Engineer: The binder covers a strand at the end of the target sequence, along with nearby loops and part of a helix. The target is a CGGC domain-containing protein from Desulfatibacillum, and the binder is a 91-residue miniprotein.

Target sequence: MEKIGIIRCEKNETTCPLVGCIKPIAGKAQAYKDYEDPQLMGVFTCRCPGDNVVELAGIMKKKGIEFIHFPTCLFSTKTEDGWASEPGGFCGKLPELMKAVHEATGLPVVAGTGHLPKGHIVEVVK

Starting binder: SSYEVEYIIEADTKSELARMLRIVAKKVGIPEEEARIAINSFLNKAKSDEEMKELMASESSLSELISLFKKYGTKMEPIAKGRLRLTTIQN

How do they fit together?

Analyst: All structures and outcomes here are computed, with each effect reflecting a prediction of the interface and no measurement. The binder's first strand pairs with the target's His120 to Lys126 strand, through backbone hydrogen bonds from binder Glu4, Glu6 and Ile8. Its first helix lies over target Gly119 and Ile121, and salt bridges reach target Lys33, Asp34, Lys118 and Lys126. Each design is compared with the parent sequence, meaning the best so far.

Engineer: What happens with I8L+M20N+I23V?

Analyst: The set is predicted to be tolerated, leaving the parent sequence unchanged. Binder Leu8 keeps the backbone bond and side-chain contact with target Val122. In the binder's helix, Asn20 hydrogen-bonds to the backbone of target Gly119, and both Asn20 and Val23 still meet target Ile121. Binder Arg19 gains a bond to the backbone of target Lys118, while binder Asp12 loses its salt bridge there. Gains and losses may cancel.

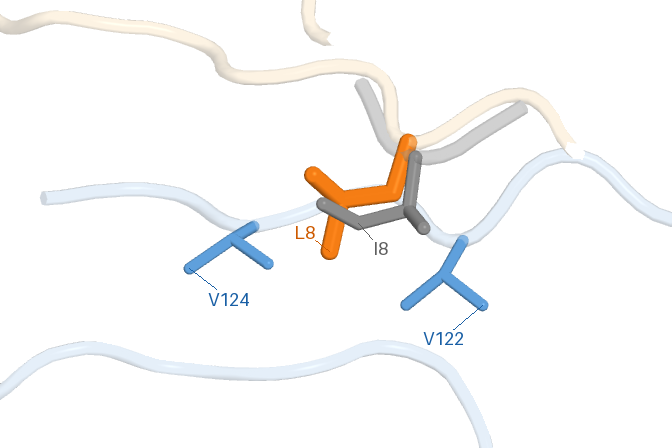
Binder replacement I8L beside target Val122 and Val124, with the old side chain gray, the new one orange and target residues blue. Throughout, dashed lines are the polar contacts of just the one model drawn; the text follows the consensus of the predictions, so the two can differ.

Engineer: And E16A, in the first helix?

Analyst: It is predicted to improve binding and joins the parent sequence. Binder Glu16 forms a salt bridge with target Lys118, whereas alanine makes no lasting contact, and the bridge from binder Asp12 also goes. Those losses don't explain a gain, although exposed ion pairs are often worth little because water competes for both charges.

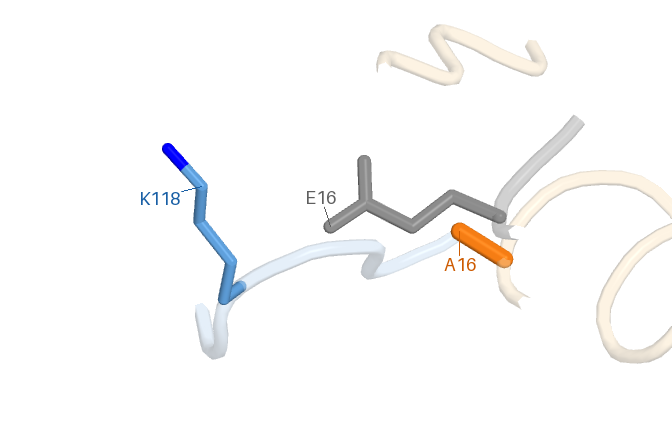
Binder replacement E16A near target Lys118.

Engineer: What about E4Y+Y7F, on the pairing strand?

Analyst: The pair is computed to be neutral and is not adopted. Binder Tyr4 retains glutamate's backbone bond and contact with target Lys126, and Phe7 rests against target Ile121 and Glu123 just as tyrosine does. This suggests that position 4 works largely through its backbone and that the hydroxyl at 7 is dispensable.

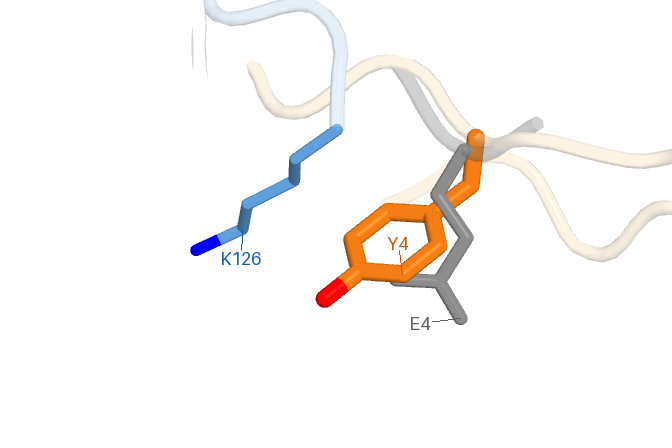
Binder replacement E4Y beside target Lys126.

Engineer: How does I9Y+R83Y fare?

Analyst: It is predicted to be severely damaging, so the parent sequence stands. Binder Ile9 normally lies against target Ile121, and Arg83, on the binder's third strand, pairs with target Asp34 despite the like charge of target Lys33 nearby. The variant cannot be placed reliably. Crowding at 9 or the loss of the charge at 83 could be responsible.

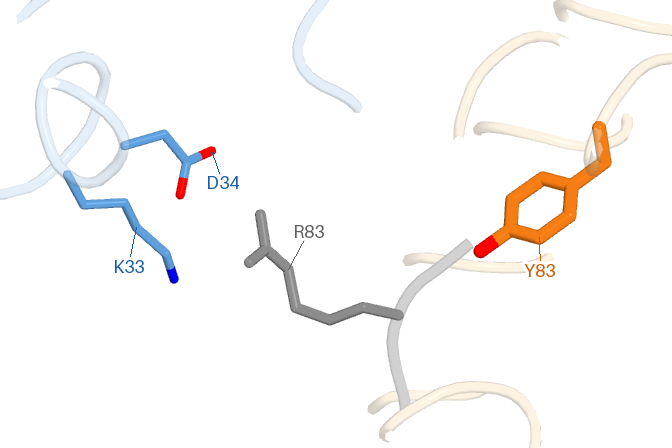
Binder replacement R83Y, laid onto the parent's pose, near target Lys33 and Asp34.

Engineer: What does V5P+D12Y do?

Analyst: This is computed to be highly unfavorable and is dropped. In the parent, binder Val5 only grazes target Val124, as the loop residue Asp12 does target Lys118. The variant's position is uncertain. Proline lacks a backbone NH and fits poorly within a strand, so it may distort the pairing, though Tyr12 could contribute.

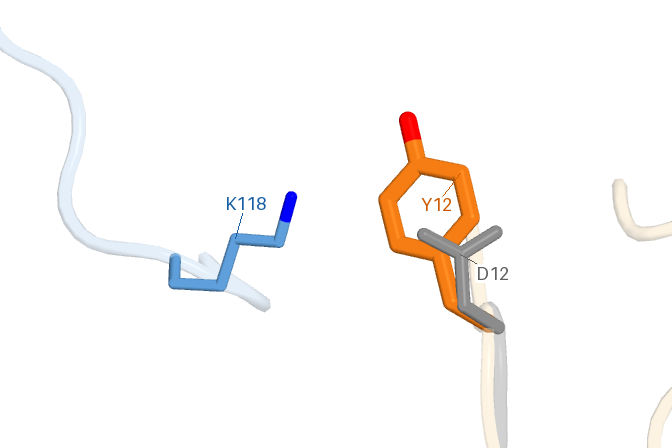
Binder replacement D12Y, laid onto the parent's pose, near target Lys118.

Engineer: And I8V+K27N?

Analyst: Together they are predicted to impair binding, and neither is kept. Binder Val8 preserves the backbone bond to target Val122 but has less nonpolar surface to offer. In the first helix, Asn27 loses the faint contact that lysine makes with target Glu123. Either the shorter side chain at 8 or the missing positive charge might matter.

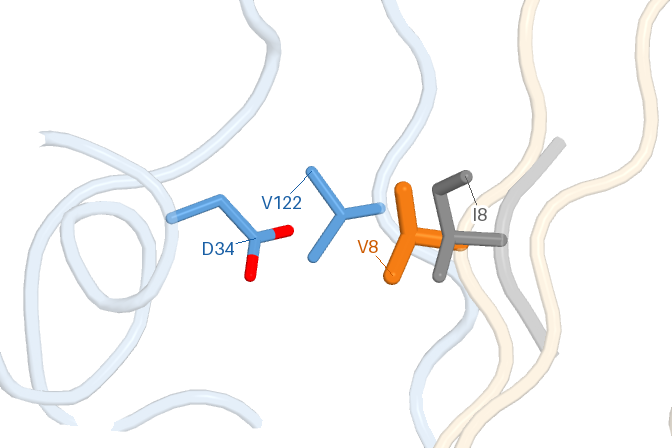
Binder replacement I8V near target Asp34 and Val122.

Engineer: What comes of I9R+M20L?

Analyst: A large impairment of binding is predicted, and the parent sequence stays. Binder Ile9 and Met20 both meet target Ile121, with Met20 also covering target Gly119. The variant has no dependable placement. Leucine preserves the nonpolar character, so I suspect the arginine, which brings a charge into a hydrophobic cluster, but this pair cannot separate them.

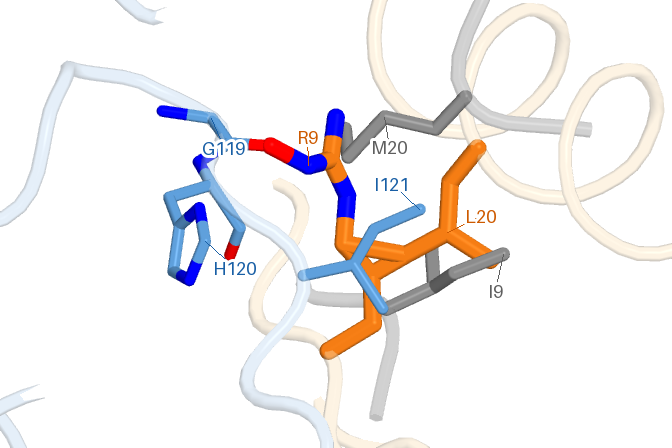
Binder replacements I9R and M20L near target Gly119, His120 and Ile121.

Engineer: What about K27H alone?

Analyst: It is computed to be unfavorable and is left out. Binder Lys27 has only marginal contact with target Glu123, yet with histidine the binding arrangement becomes uncertain. Histidine, like the earlier asparagine, is shorter and mostly uncharged, so a long, positive side chain near that glutamate may be useful.

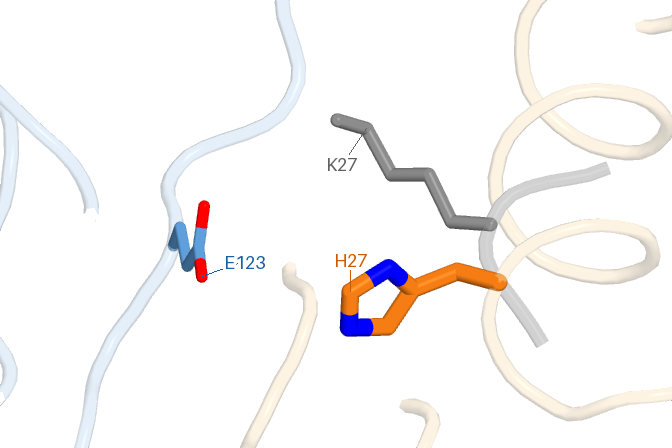
Binder replacement K27H near target Glu123.

Engineer: How about V5F+I8L?

Analyst: That design is predicted to be damaging and is set aside. The parent's Val5 brushes target Val124 and its Ile8 bonds to the backbone of target Val122, but the variant yields no trustworthy arrangement. Since Leu8 appears in an earlier tolerated design, the bulky ring at 5 is the likelier cause.

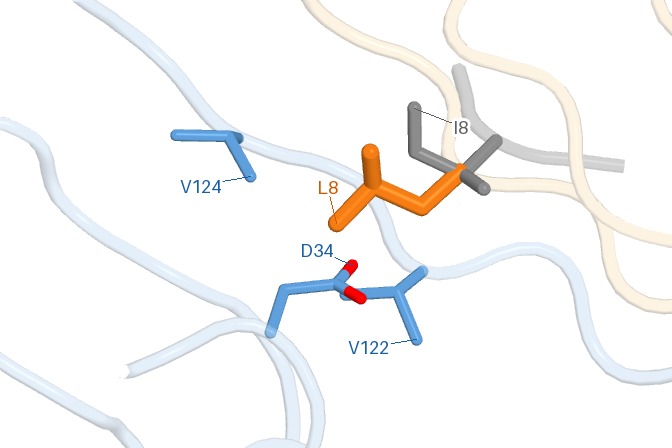
Binder replacement I8L near target Asp34, Val122 and Val124.

Engineer: And S1R+N91Q, at the binder's two ends?

Analyst: These replacements are predicted to be tolerated, with no gain to carry forward. Binder Arg1 skims target Glu103 much as serine does, and Gln91 loses asparagine's slight contact with target Lys99. Chain ends are often mobile, which may be why the new charge finds no firm partner.

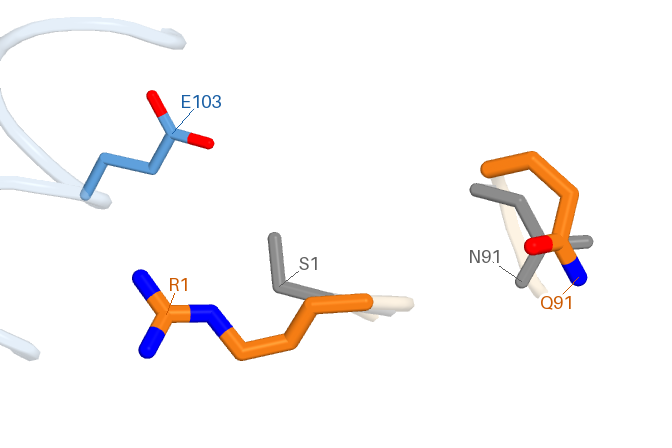
Binder replacements S1R and N91Q, with target Glu103.

Engineer: What follows from Y3R+Y7R+E10N?

Analyst: The combination is computed to be strongly unfavorable and is discarded. In the parent, binder Tyr3 lies against target Lys99 and Val125, Tyr7 against target Ile121 and Glu123, and Glu10 pairs with target Lys33. The variant's placement is unreliable. Removing aromatic surfaces and a salt bridge while adding positive charge near target lysines could all hurt, and their shares are unknown.

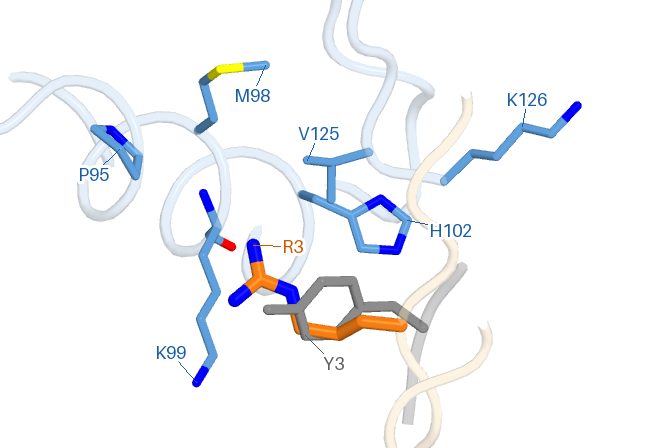
Binder replacement Y3R, laid onto the parent's pose, near target Pro95, Met98, Lys99, His102, Val125 and Lys126.

Engineer: What about I8L+M20Q?

Analyst: This pair is predicted to be advantageous and becomes part of the parent sequence. Binder Leu8 keeps the backbone bond to target Val122 and adds side-chain contact that isoleucine lacks in this parent. Gln20 maintains methionine's contacts with target Gly119 and Ile121, while its amide bonds to the Gly119 backbone. Glycine leaves its backbone accessible, which plausibly suits glutamine, but either replacement could supply the gain.

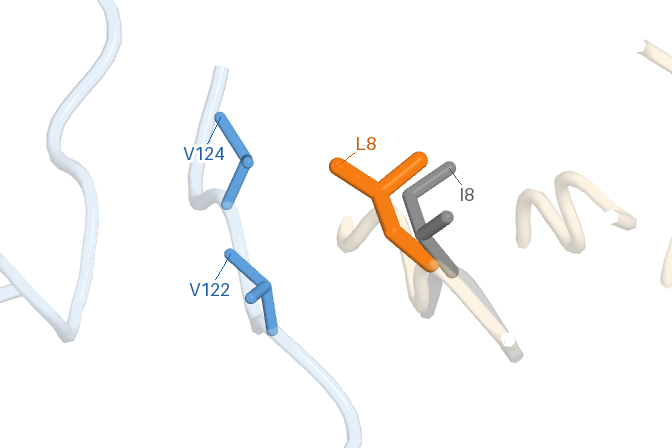
Binder replacement I8L beside target Val122 and Val124.

Engineer: And S2P?

Analyst: It is computed to be favorable, so it is kept. Neither serine nor proline at binder position 2 has a persistent target contact, so the contacts offer no explanation. Proline might stiffen the loop leading into the pairing strand.

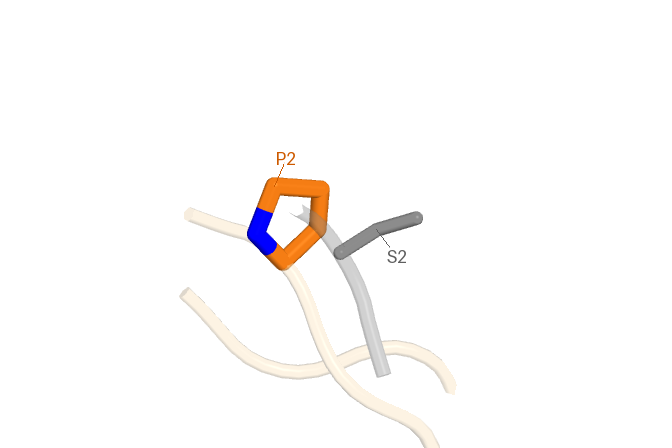
Binder replacement S2P, with no target residue close enough to be drawn.

Engineer: What does I9A do?

Analyst: It is predicted to impair binding greatly, and Ile9 stays. Both side chains make only light contact with target Ile121 here, and binder Val5 even gains contact with target Glu123, so the contacts don't account for the drop. Isoleucine may support the binder's own strand and helix around target Ile121. That would also fit the designs containing tyrosine or arginine at 9.

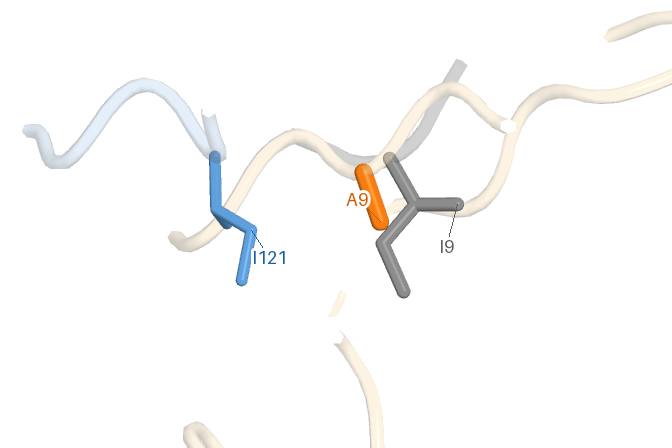
Binder replacement I9A near target Ile121.

Engineer: How does A16Q+F69W fare?

Analyst: The pair is predicted to improve binding, and both enter the parent sequence. Binder Gln16 just reaches target Lys118, where alanine makes no contact, and binder Gln20 regains its bond to the target Gly119 backbone, which seems to come and go. Position 69, in the binder's fourth helix, has no stable target contact with either ring, so any effect there is probably indirect. Neither replacement can be credited alone.

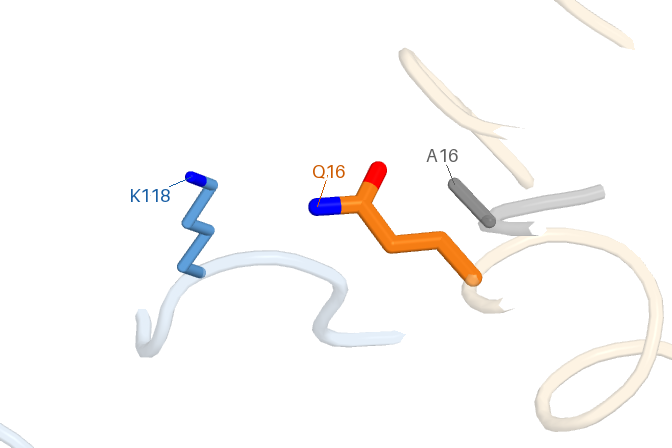
Binder replacement A16Q near target Lys118.

Engineer: What about T13S+V28T+M76I?

Analyst: This set is computed to be favorable and is carried forward. The positions lie in a binder loop, the first helix and the second strand, and none holds a target contact before or after. Binder Gln16 does settle against target Gly119, hinting at a small shift of the helix, but the cause remains unclear.

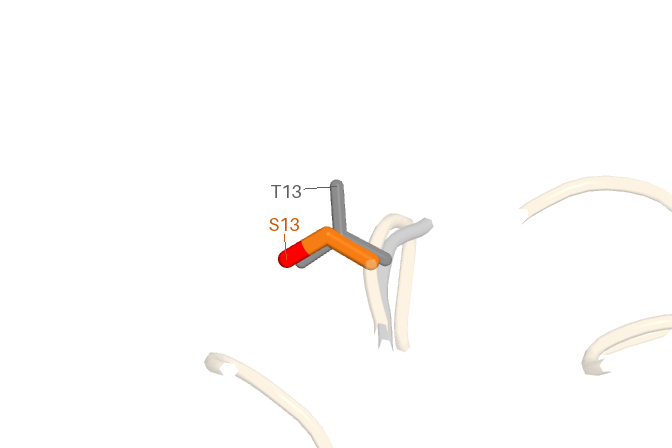
Binder replacement T13S, with no target residue close enough to be drawn.

Engineer: And E10K+I23W?

Analyst: These are predicted to be very damaging and are not retained. The parent's Glu10 pairs with target Lys33, and its Ile23 sits against target Ile121. The variant finds no convincing placement. Lysine could turn attraction into repulsion, and tryptophan could crowd a site where the smaller valine appears in a tolerated design.

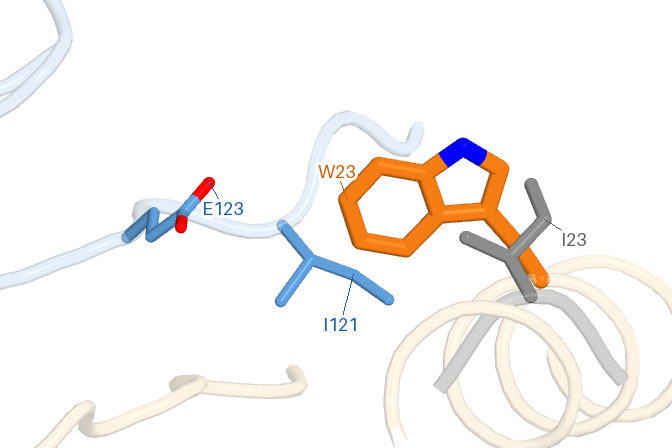
Binder replacement I23W near target Ile121 and Glu123.

Engineer: What happens with R19E+Q20L?

Analyst: The design is predicted to be advantageous and becomes the parent sequence. Binder Leu20 gives up glutamine's hydrogen bond but lies across target Gly119, His120 and Ile121. Binder Glu10 gains a backbone bond and contact with target His120, extending the strand pairing, and Val5 meets target Glu123. Meanwhile, binder Ile9 loses contact with target Ile121, and Lys27 loses a salt bridge that this parent makes with target Glu123.

Binder Glu19 comes near the like-charged target Glu86, where arginine has no regular contact. A closer fit around Leu20 may outweigh those costs, though its effect is not isolated. The result also strengthens the suspicion of Arg9 in I9R+M20L.

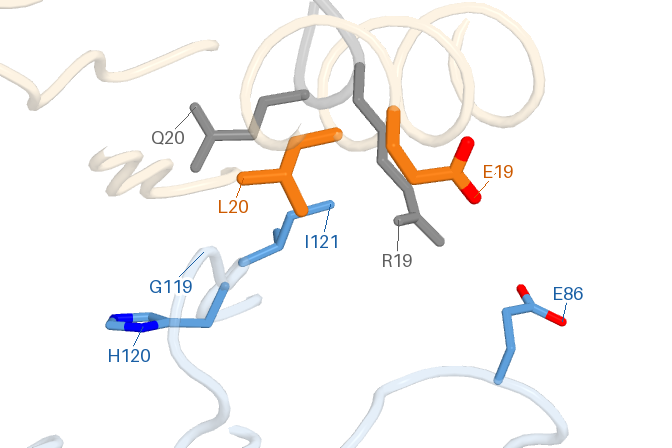
Binder replacements Q20L and R19E near target Glu86, Gly119, His120 and Ile121.

Engineer: Which design is best overall?

Analyst: That last one, which carries S2P+I8L+T13S+E16Q+R19E+M20L+V28T+F69W+M76I relative to the start. It is predicted to bind far better, with a confidently modelled interface.

Final binder: SPYEVEYLIEADSKSQLAELLRIVAKKTGIPEEEARIAINSFLNKAKSDEEMKELMASESSLSELISLWKKYGTKIEPIAKGRLRLTTIQN

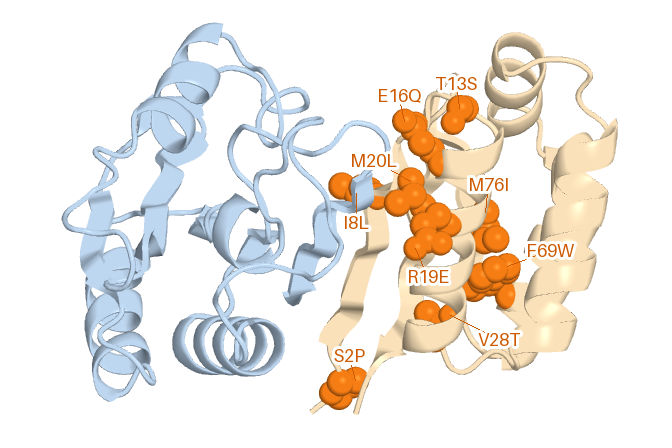
The final complex, with the target pale blue, the binder pale orange and side chains that differ from the start as orange spheres.

Engineer: So what does this target want from a binder?

Analyst: The predictions favor an unbroken strand whose backbone, at binder positions 4, 6, 8 and 10, pairs with target Lys126, Val124, Val122 and His120. The favored side chains are an aromatic at 3 against target Lys99, His102 and Val125, valine at 5, tyrosine or phenylalanine at 7, leucine at 8 and isoleucine at 9. Around target Ile121, they favor moderately sized nonpolar residues at binder positions 20, 23 and 24, though glutamine also serves at 20.

The best design retains salt bridges from binder Glu6, Glu10 and Arg83 to target Lys126, Lys33 and Asp34, respectively. It also keeps Lys27, while a neutral residue is preferred to glutamate at 16. The predictions argue most directly against alanine at binder position 9 and histidine at 27. On evidence from combined replacements, they also discourage proline or a large ring at 5, bulk at 9 or 23, arginine at 3, 7 or 9, and losing the charges at 10 and 83.